# Shaping a nanobody to the surface of a CopC family protein

A surface of exposed strands and charged loops poses an awkward chemical problem. Its backbone groups and ionized side chains are well solvated, and a binder must make up for the water it displaces, with little nonpolar area to bury in return. The site considered here, on a copper resistance CopC family protein from Rhodobacterales, was of this kind, and the binder was a nanobody (VHH). Every structure and binding outcome described here was computed, not measured.

Target sequence: MLKPLRRRTALLALAFCLAVPAFAHSKKEASSPADGATLSAAPEVITLTFDKPTTVTSIRLTGSDGTDHEVERRSPLTPATTFEATPAAIPAGSYIIEWRGLAEDGHPLQGTVSFSIQ

Starting nanobody: QVQLQESGGGLVQAGGSLRLSCAASGRTFSIFSMGWFRQAPGKEREFVAAITWSDGSTNYADSVKGRFTISRDNAKNTVYLQMNSLKPEDTAVYYCAAADKISTNDVEAYWGQGTQVTVSS

The predicted pose of the binder on its target:
């Protein structure tokens, strides 16, 4: 009884964890830098574009070496289809933007944007 | 870093008014935007109103436009939410939020602990 229930519970938990990526899919429509982009220079502005108004509550810029880089928020805590921020002057390398937000009705959103600078 | 303390919640009859306050303390010089969100029982936390600190520009959820007014007092590092013509549907815990201008870590917006607003019919 305990082993079968634990095995079934573990399988259900694994299925739920695998299903979380489907719930983690953001309604982010576009970004600048575009996801997967290779740039010739550091971007002057990070832009996230949404299909529905979204309040971005968190943004983080990290290099592949694990270094956190400063990001200056330009958009207030209000639902909008466009979020803008100014990254620090960052050198050539690989980068990940991680962001979190809230839909107008409070549903959480999150996503990532990967890019590199040559 | 920044602590937010809400006050002014309570029980009020429909059609009545309440004024919420949110005082910011700590490293407040970098606050870019402040706002109010609310969460009714069994619902997600929804946007109510926000103000940009530098220019005072405001934004409101459609459900509260014309009834609620957000304002600020720069000298006190405080934002207010004047809530008029209250409806039972406005019953919720109201949370103050603040966003820093600069983020260098996995730092979300700062949140207060919330203040209960109950509107009886």
């Amino acid at each position: 009884m305990l082993k079968p229930l634990r095995r079934r519970t573990a399988l259900l938990a694994l299925a739920f964890c695998l299903a979380v990526p489907a719930f983690a899919h953001s309604k982010k429509e576009a970004s600048s830098p575009a996801d997967g982009a290779t740039l010739s220079a550091a971007p002057e502005v990070i832009t996230l574009t949404f299909d529905k108004p979204t309040t971005v509550t968190s943004i983080r810029l990290t290099g592949s070496d694990g270094t956190d880089h400063e990001v200056e928020r330009r958009s207030p805590l209000t639902p909008a289809t466009t979020f803008e921020a100014t990254p620090a002057a960052i050198p050539a390398g690989s980068y990940i933007i991680e962001w979190r937000g809230l839909a107008e009705d409070g549903h959480p959103l999150q996503g990532t944007v990967s890019f590199s600078i040559q | 870093q920044v602590q937010l303390q809400e006050s002014g919640g309570g029980l009020v009859q429909a059609g009545g008014s309440l004024r919420l306050s949110c005082a910011a303390s700590g490293r407040t010089f970098s606050i870019f935007s402040m706002g109010w969100f609310r969460q009714a029982p069994g619902k997600e936390r929804e946007f109510v109103a926000a103000i940009t600190w530098s220019d005072g520009s405001t934004n409101y959820a459609d459900s509260v436009k014309g009834r609620f007014t957000i304002s600020r007092d720069n000298a006190k590092n405080t934002v207010y939410l004047q809530m008029n013509s209250l409806k039972p549907e406005d019953t919720a815990v109201y949370y103050c939020a603040a966003a820093d201008k600069i983020s260098t870590n996995d730092v979300e917006a700062y949140w207060g602990q919330g203040t209960q607003v109950t509107v009886s019919s």

Residues are numbered sequentially along each chain, not by an antibody scheme. In the starting model, the nanobody's CDR3 loop paired its backbone with target T57, V71 and R73, CDR1 lay against target R73 to L77, and framework residues covered target T78, P79 and L102. Each design added nanobody mutations to the parent sequence, meaning the best design up to that point.

## Design 1: T52D/I102T/A109F

In the parent sequence, T52 of CDR2 grazed target P76. In CDR3, I102 rested on target E70 and E72, and A109 shared a backbone hydrogen bond with target T57. Predicted binding was greatly reduced, and the mutations were discarded. No reliable complex emerged, so crowding by the phenyl ring at 109 was only one possible cause.

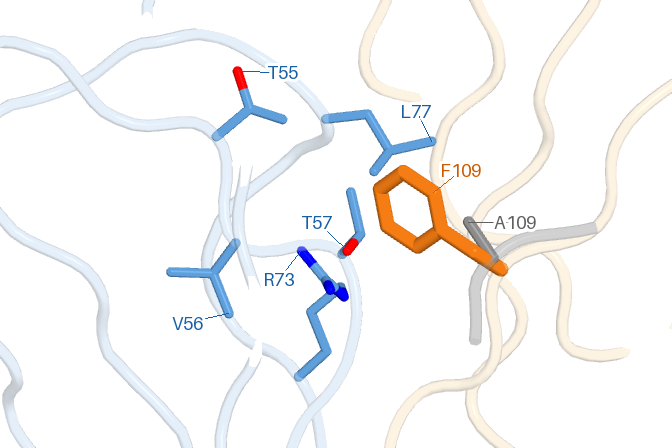
A109F is overlaid on the parent pose near target T55, T57 and L77, with the old side chain gray, the new one orange and target residues blue. Throughout, dashed lines are the polar contacts of just the one model drawn; a bond that most other predictions lack is treated as absent in the text.

## Design 2: F32Y/A99L/E108T

F32 of CDR1 lay across target R73 to P76, A99 touched target R73 and L77, and E108 contacted target S58 while forming a salt bridge with target R100. The calculation strongly disfavored the design and could not place it with confidence. Lost charge pairing or excess bulk at 99 may have contributed.

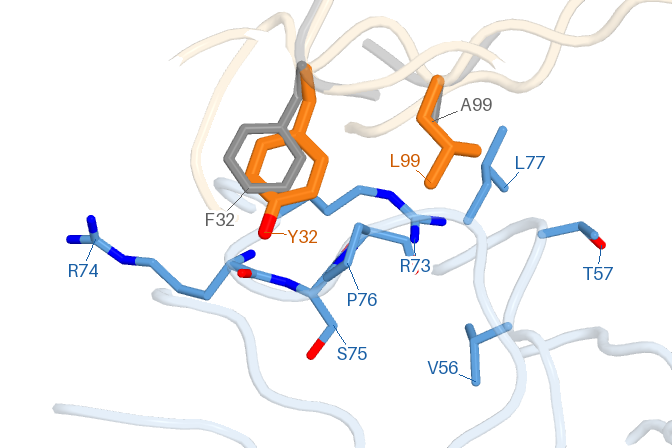
F32Y and A99L are overlaid on the parent pose beside target T57 and R73 to L77.

## Design 3: F32N/S33A/E108F

Alongside the loop contact of F32 and the salt bridge of E108, this design altered S33, which touched target P76 and L77 and hydrogen-bonded to the L77 backbone. The set was predicted to be highly deleterious. Its pose was uncertain, but alanine lacks the serine hydroxyl and phenylalanine cannot form a salt bridge, suggesting a loss of polar anchoring.

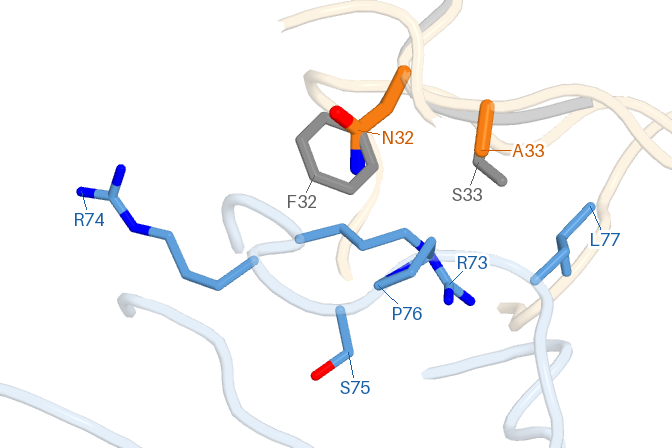
F32N and S33A are superimposed on the parent pose against target R73 to L77.

## Design 4: S33G/S103A/D106E

S33 held the backbone of target L77, S103 hydrogen-bonded to the backbone of target I59 and paired main chains with target V71, and D106 lay against target R60. The design scored far below the parent sequence, with no dependable pose. Removing hydroxyls that engaged the target backbone was a plausible cause.

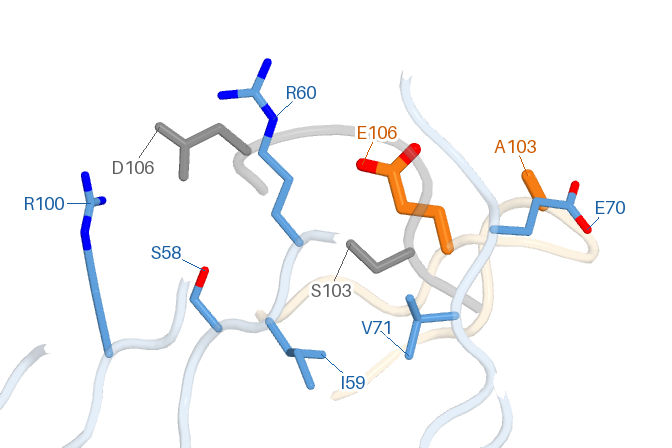
D106E and S103A are overlaid on the parent pose near target I59, R60 and V71.

## Design 5: I102F/D106L/A109Q

These mutations all fell in CDR3, where I102 met target E70 and E72, D106 met target R60, and A109 paired with the backbone of target T57. Predicted binding was reduced. F102 kept the same partners and L106 reached target E98 as well as R60, but Q109 made no lasting contact, and framework E46 left target D105. Glutamine may have been too long to sit well at 109.

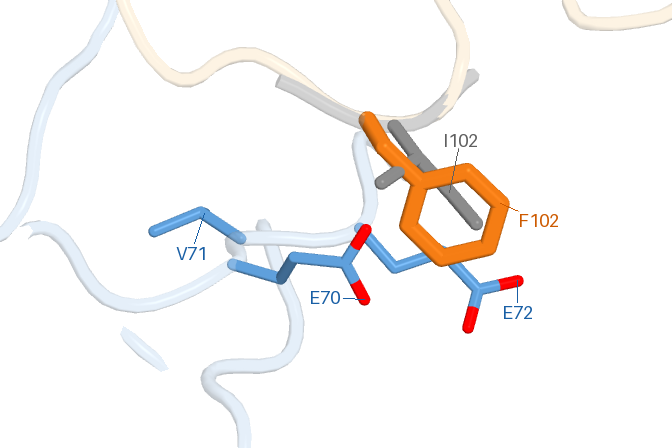
I102F is shown beside target E70, V71 and E72.

## Design 6: A98L/D100S/V107A

These CDR3 residues only skimmed the target: A98 at L77, D100 at R73, and V107 at T57 and S58. The combination was expected to enhance affinity and became the parent sequence. L98 and S100 remained peripheral, whereas the A107 backbone gained a hydrogen bond to target S58. Framework E46 lost its contact with target D105. Trimming the branched valine may have let the main chain approach the target strand, although no design isolated this mutation.

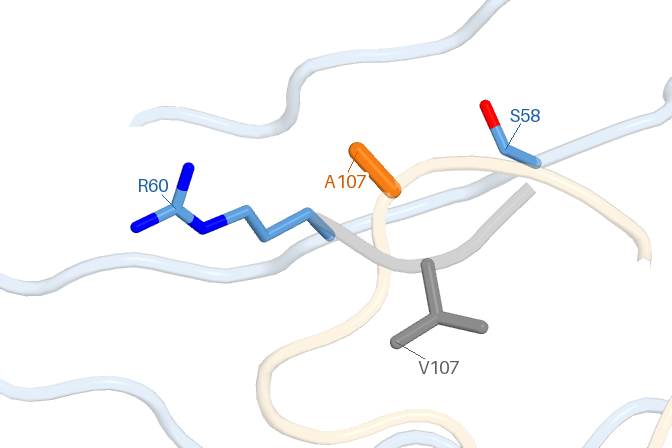
V107A is shown with target S58 and R60.

## Design 7: F32L/K101P/A109P

F32 covered target R73 to P76, K101 formed a salt bridge with target E72 and a backbone hydrogen bond with target R73, and A109 lay paired with target T57. Predicted binding was essentially unchanged, and the parent sequence was retained.

L32 kept most of the loop contact, and P101 kept the backbone bond without the salt bridge. P109, having no amide hydrogen, lost its hydrogen bond but nestled against target T57 and L77. Elsewhere, T104 left target E70, W111 left target L102, and E44 reached target P108. New packing may have offset the losses.

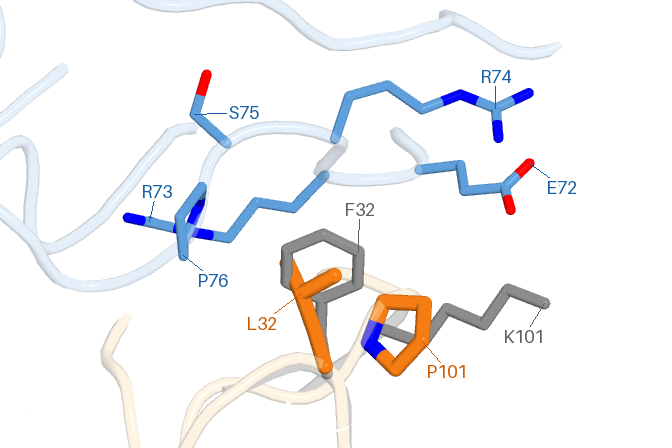
F32L and K101P are shown along target E72 to P76.

## Design 8: N59D/D106F/A109S

N59 of CDR2 touched target T78, D106 now had no persistent partner, and A109 adjoined target T57. The mutations were predicted to be neutral and were not kept. D59 added a hydrogen bond to target T78 and S109 added one to the target T57 backbone, while F106 stayed unengaged. The new bonds perhaps only repaid the cost of desolvation.

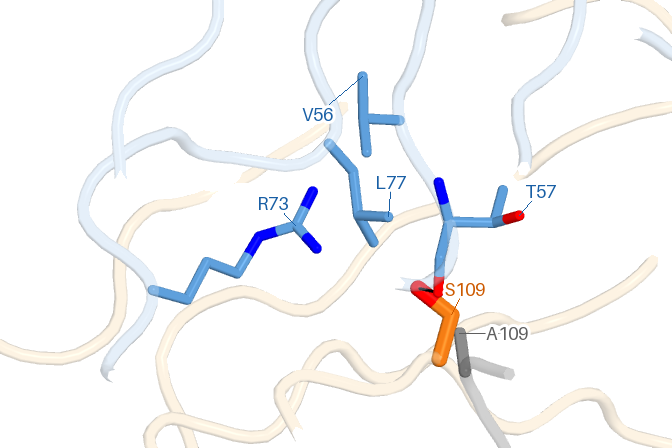
A109S is shown near target V56, T57, R73 and L77.

## Design 9: F32I/S33G/T52R

These residues surrounded target P76: F32 spanned the loop leading to it, S33 touched it while bonding to the target L77 backbone, and T52 brushed it. The design was disfavored by the calculation. I32 and R52 contacted only P76, and G33 lost the hydrogen bond. In CDR3, the pairing of S103 with target V71 and the salt bridge of E108 with target R100 also disappeared, suggesting that a looser hold on the loop unsettled the wider interface.

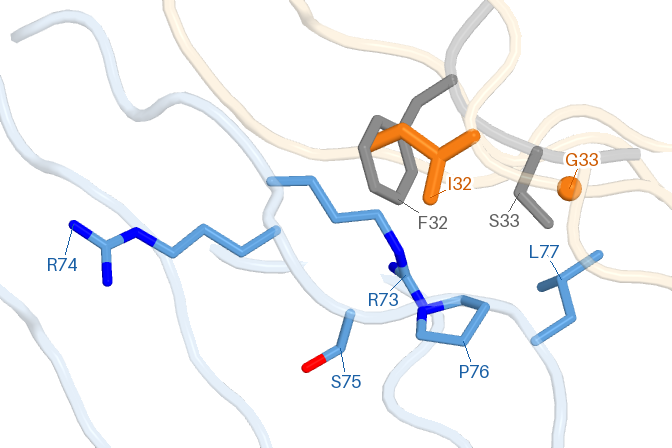
F32I and S33G are shown against target R73 to L77.

## Design 10: F32M/S103T/A107P

F32 lay over target R73 to P76, S103 bonded to the backbone of target I59 and V71, and A107 bonded through its main chain to target S58. Predicted binding was improved, and the design became the parent sequence.

M32 preserved the loop contacts without an aromatic ring. T103 retained the serine's bonds, added another to the target V71 backbone and pressed against target I59. P107 kept the S58 bond, paired with the I59 backbone and touched target R60, although T104 left target E70. A closer fit along the strands, perhaps helped by a stiffer CDR3, was the likely reason.

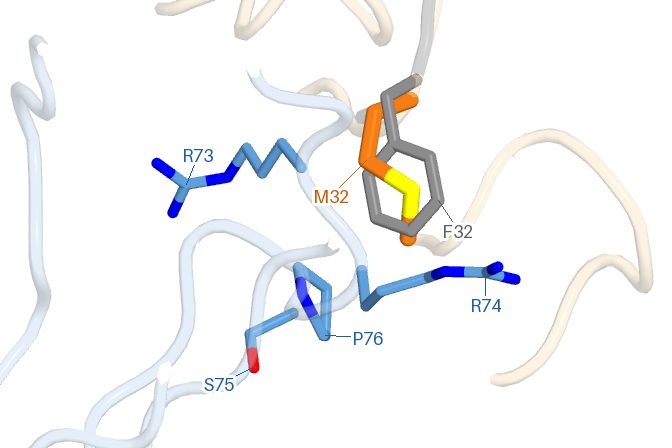
F32M is shown against target R73 to P76.

## Design 11: M32Q/S100R/P107A

M32 spanned target R73 to P76, S100 lay at the fringe of target R73, and P107 engaged target S58, I59 and R60. The design scored above the parent sequence and replaced it.

Q32 touched less of the loop, staying on target R73, but hydrogen-bonded to the backbone of target R74. The nanobody's R100 remained marginal, A107 kept only the R60 contact, and T103 lost its extra bond to V71. Meanwhile F37, T104 and N105 gained contacts with target T55, E70 and D68, respectively. The glutamine bond and broader footprint may have outweighed the losses, but the contacts gave no clear explanation.

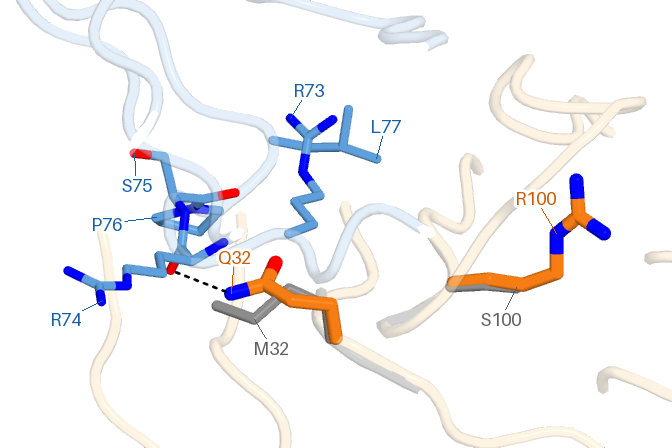
M32Q and S100R are shown beside target R73 to L77.

## Design 12: L98F/K101G/E108V

L98 grazed target L77, K101 paired its charge with target E72, and E108 now hydrogen-bonded to target T57. These mutations were expected to reduce affinity sharply. F98 remained peripheral, G101 kept only the backbone bond to target R73, and V108 touched target S58 with no hydrogen bond. Contacts with target T55, R60 and H107 were also lost. Since design 7 had tolerated losing the K101 salt bridge, the missing glutamate or the flexibility of glycine seemed likelier causes.

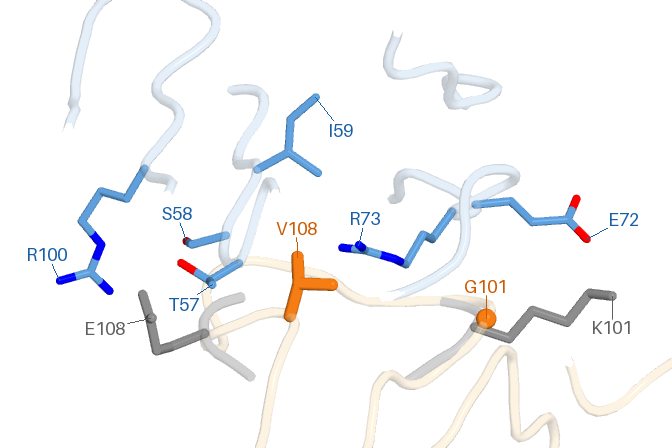
K101G and E108V are shown with target T57, S58, E72 and R73.

## Design 13: S33A/A97G/N105L

S33 bonded to the backbone of target L77, A97 lightly met the same leucine, and N105 rested on target D68. Predicted binding was severely reduced, and no trustworthy pose was found. Loss of the S33 hydroxyl was again a reasonable suspect, though it was not tested alone.

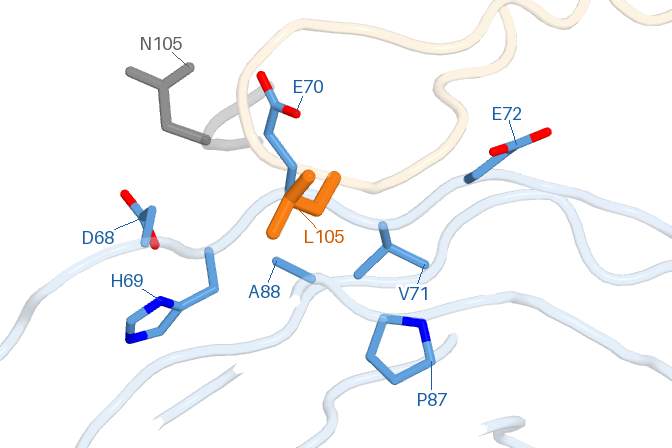
N105L is overlaid on the parent pose near target D68 to E72.

## Design 14: S33N/R100K/A107V

S33 sat against target P76 and L77, the nanobody's R100 skimmed target R73, and A107 touched target R60. The calculation strongly disfavored this set and left its placement unresolved. Asparagine can form hydrogen bonds, so position 33 may have needed the short reach of serine as well as its polarity. The restored valine could also have interfered.

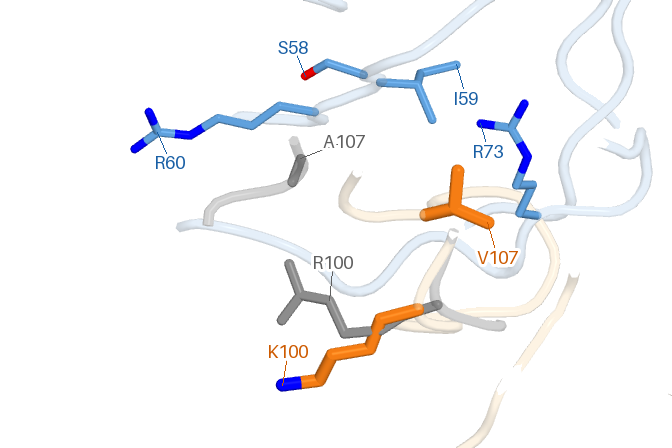
A107V and R100K are superimposed on the parent pose near target S58, I59, R60 and R73.

## Design 15: Q32F/S33M/E108Q

Each original residue made a hydrogen bond: Q32 and S33 to the backbone of target R74 and L77, and E108 to target T57. The design scored far below the parent sequence and gave no reliable complex. Phenylalanine had been accommodated at 32 earlier, which pointed toward the bulk at 33 or the lost charge at 108.

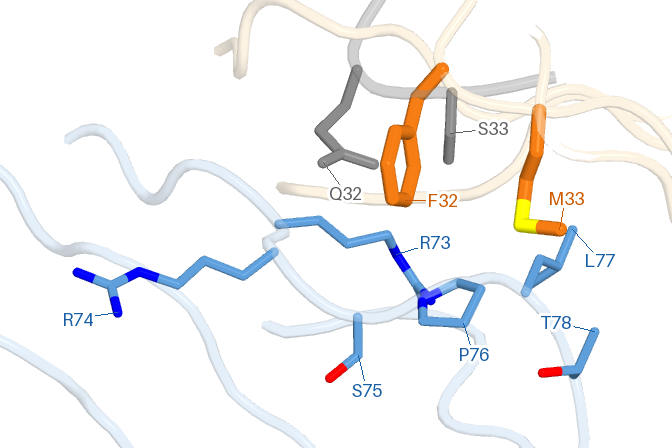
Q32F and S33M are shown with target R73 to T78.

## Design 16: K101D/N105Y/A109Q

K101 formed its salt bridge with target E72, N105 touched target D68, and A109 fitted against target T57 and L77. The mutations were predicted to be deleterious. D101 retained only its backbone bond to target R73, while Y105 contacted target R60 and D68. Both Q109 and E108 lost their hydrogen bonds to target T57. Repulsion between D101 and target E72, or crowding at 109, could have accounted for the result.

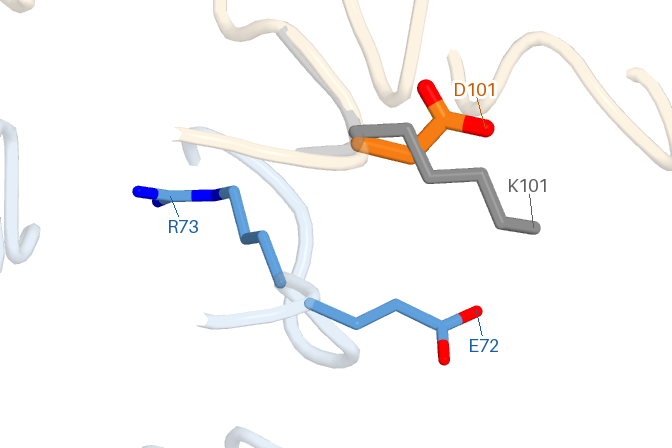
K101D is shown beside target E72 and R73.

## Design 17: A97P/K101T/N105E

A97 lay just within reach of target L77, K101 engaged target E72 and R73, and N105 adjoined target D68. Predicted binding was about the same, so the parent sequence stood. P97 settled against L77, T101 kept its packing and backbone bond without the salt bridge, and E108 gained a hydrogen bond to target S58. These gains may have balanced the like charges of E105 and target D68.

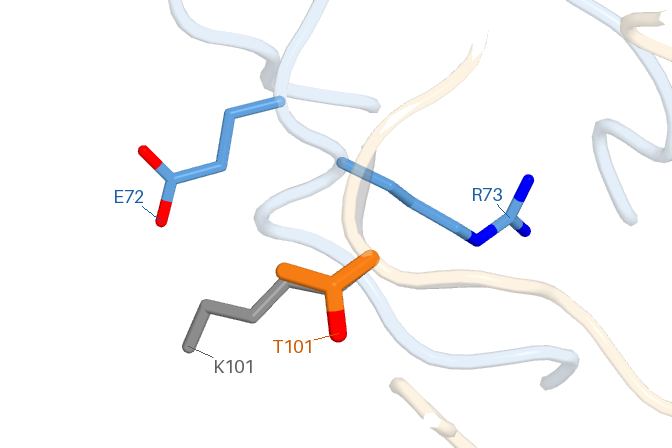
K101T is shown beside target E72 and R73.

## Design 18: Q32Y/I102T/A107V

Q32 bonded to the backbone of target R74, I102 lay across target E70 and E72, and A107 met target R60. A large reduction in affinity was predicted. Y32 kept the hydrogen bond and covered more of the loop, and N105 gained a bond to target D68. However, T102 lost E72, V107 shifted onto target I59, and E108 released target T57. Poorer seating of CDR3 probably outweighed the added contacts.

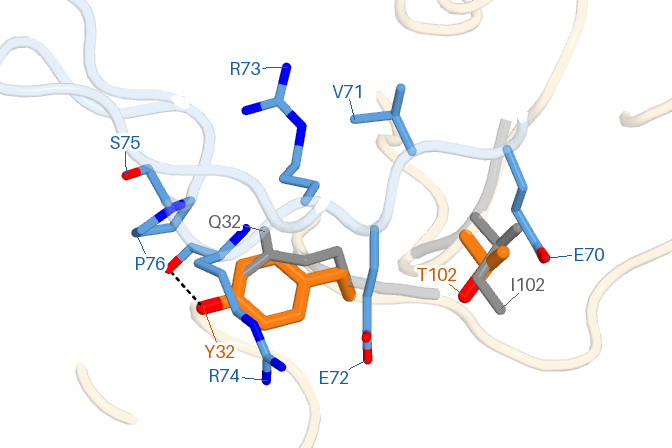
Q32Y and I102T are shown along target E70 to P76.

## The resulting nanobody

Design 11 was the best overall, with predicted binding far above that of the starting nanobody. Its net mutations, accumulated through designs 6, 10 and 11, were F32Q/A98L/D100R/S103T/V107A, and its interface was modelled with confidence.

Final sequence: QVQLQESGGGLVQAGGSLRLSCAASGRTFSIQSMGWFRQAPGKEREFVAAITWSDGSTNYADSVKGRFTISRDNAKNTVYLQMNSLKPEDTAVYYCALARKITTNDAEAYWGQGTQVTVSS

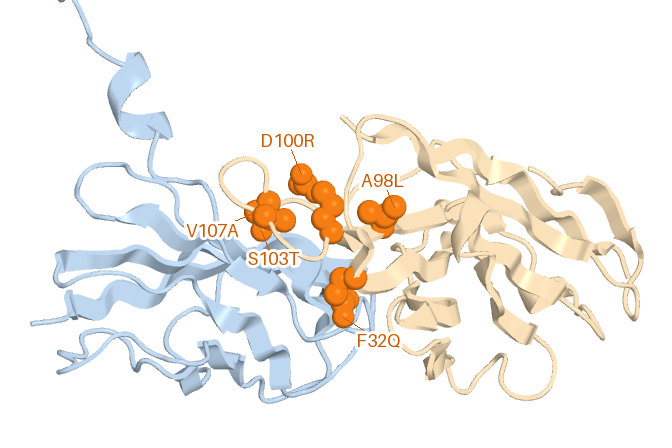
The final complex is shown with the target pale blue, the nanobody pale orange and the side chains that differ from the start as orange spheres.

## What the predictions favored

Because mutations came in groups, preferences at single positions remain inferences. The predictions favored a binder that engaged the target's backbone, with CDR3 positions 101, 103 and 109 pairing with target R73, V71 and T57. Around these, they favored isoleucine at 102, threonine at 103, alanine or proline at 107, glutamate at 108 and a compact residue at 109. In CDR1, they favored serine at 33 for bonding to target L77, and a flexible, unbranched glutamine or methionine at 32. Framework F37, F47 and W111, which were never varied, supplied aromatic cover for target T55, T78, P79 and L102.

Every design that replaced S33, I102 or E108 was disfavored, as was every one that restored valine at 107 or put glutamine or phenylalanine at 109. The K101 salt bridge appeared dispensable, since proline and threonine were tolerated there, but glycine and aspartate occurred only in disfavored designs. Overall, the predictions favored side chains that let CDR3 lie close to the target strands over bulkier ones that merely added contact.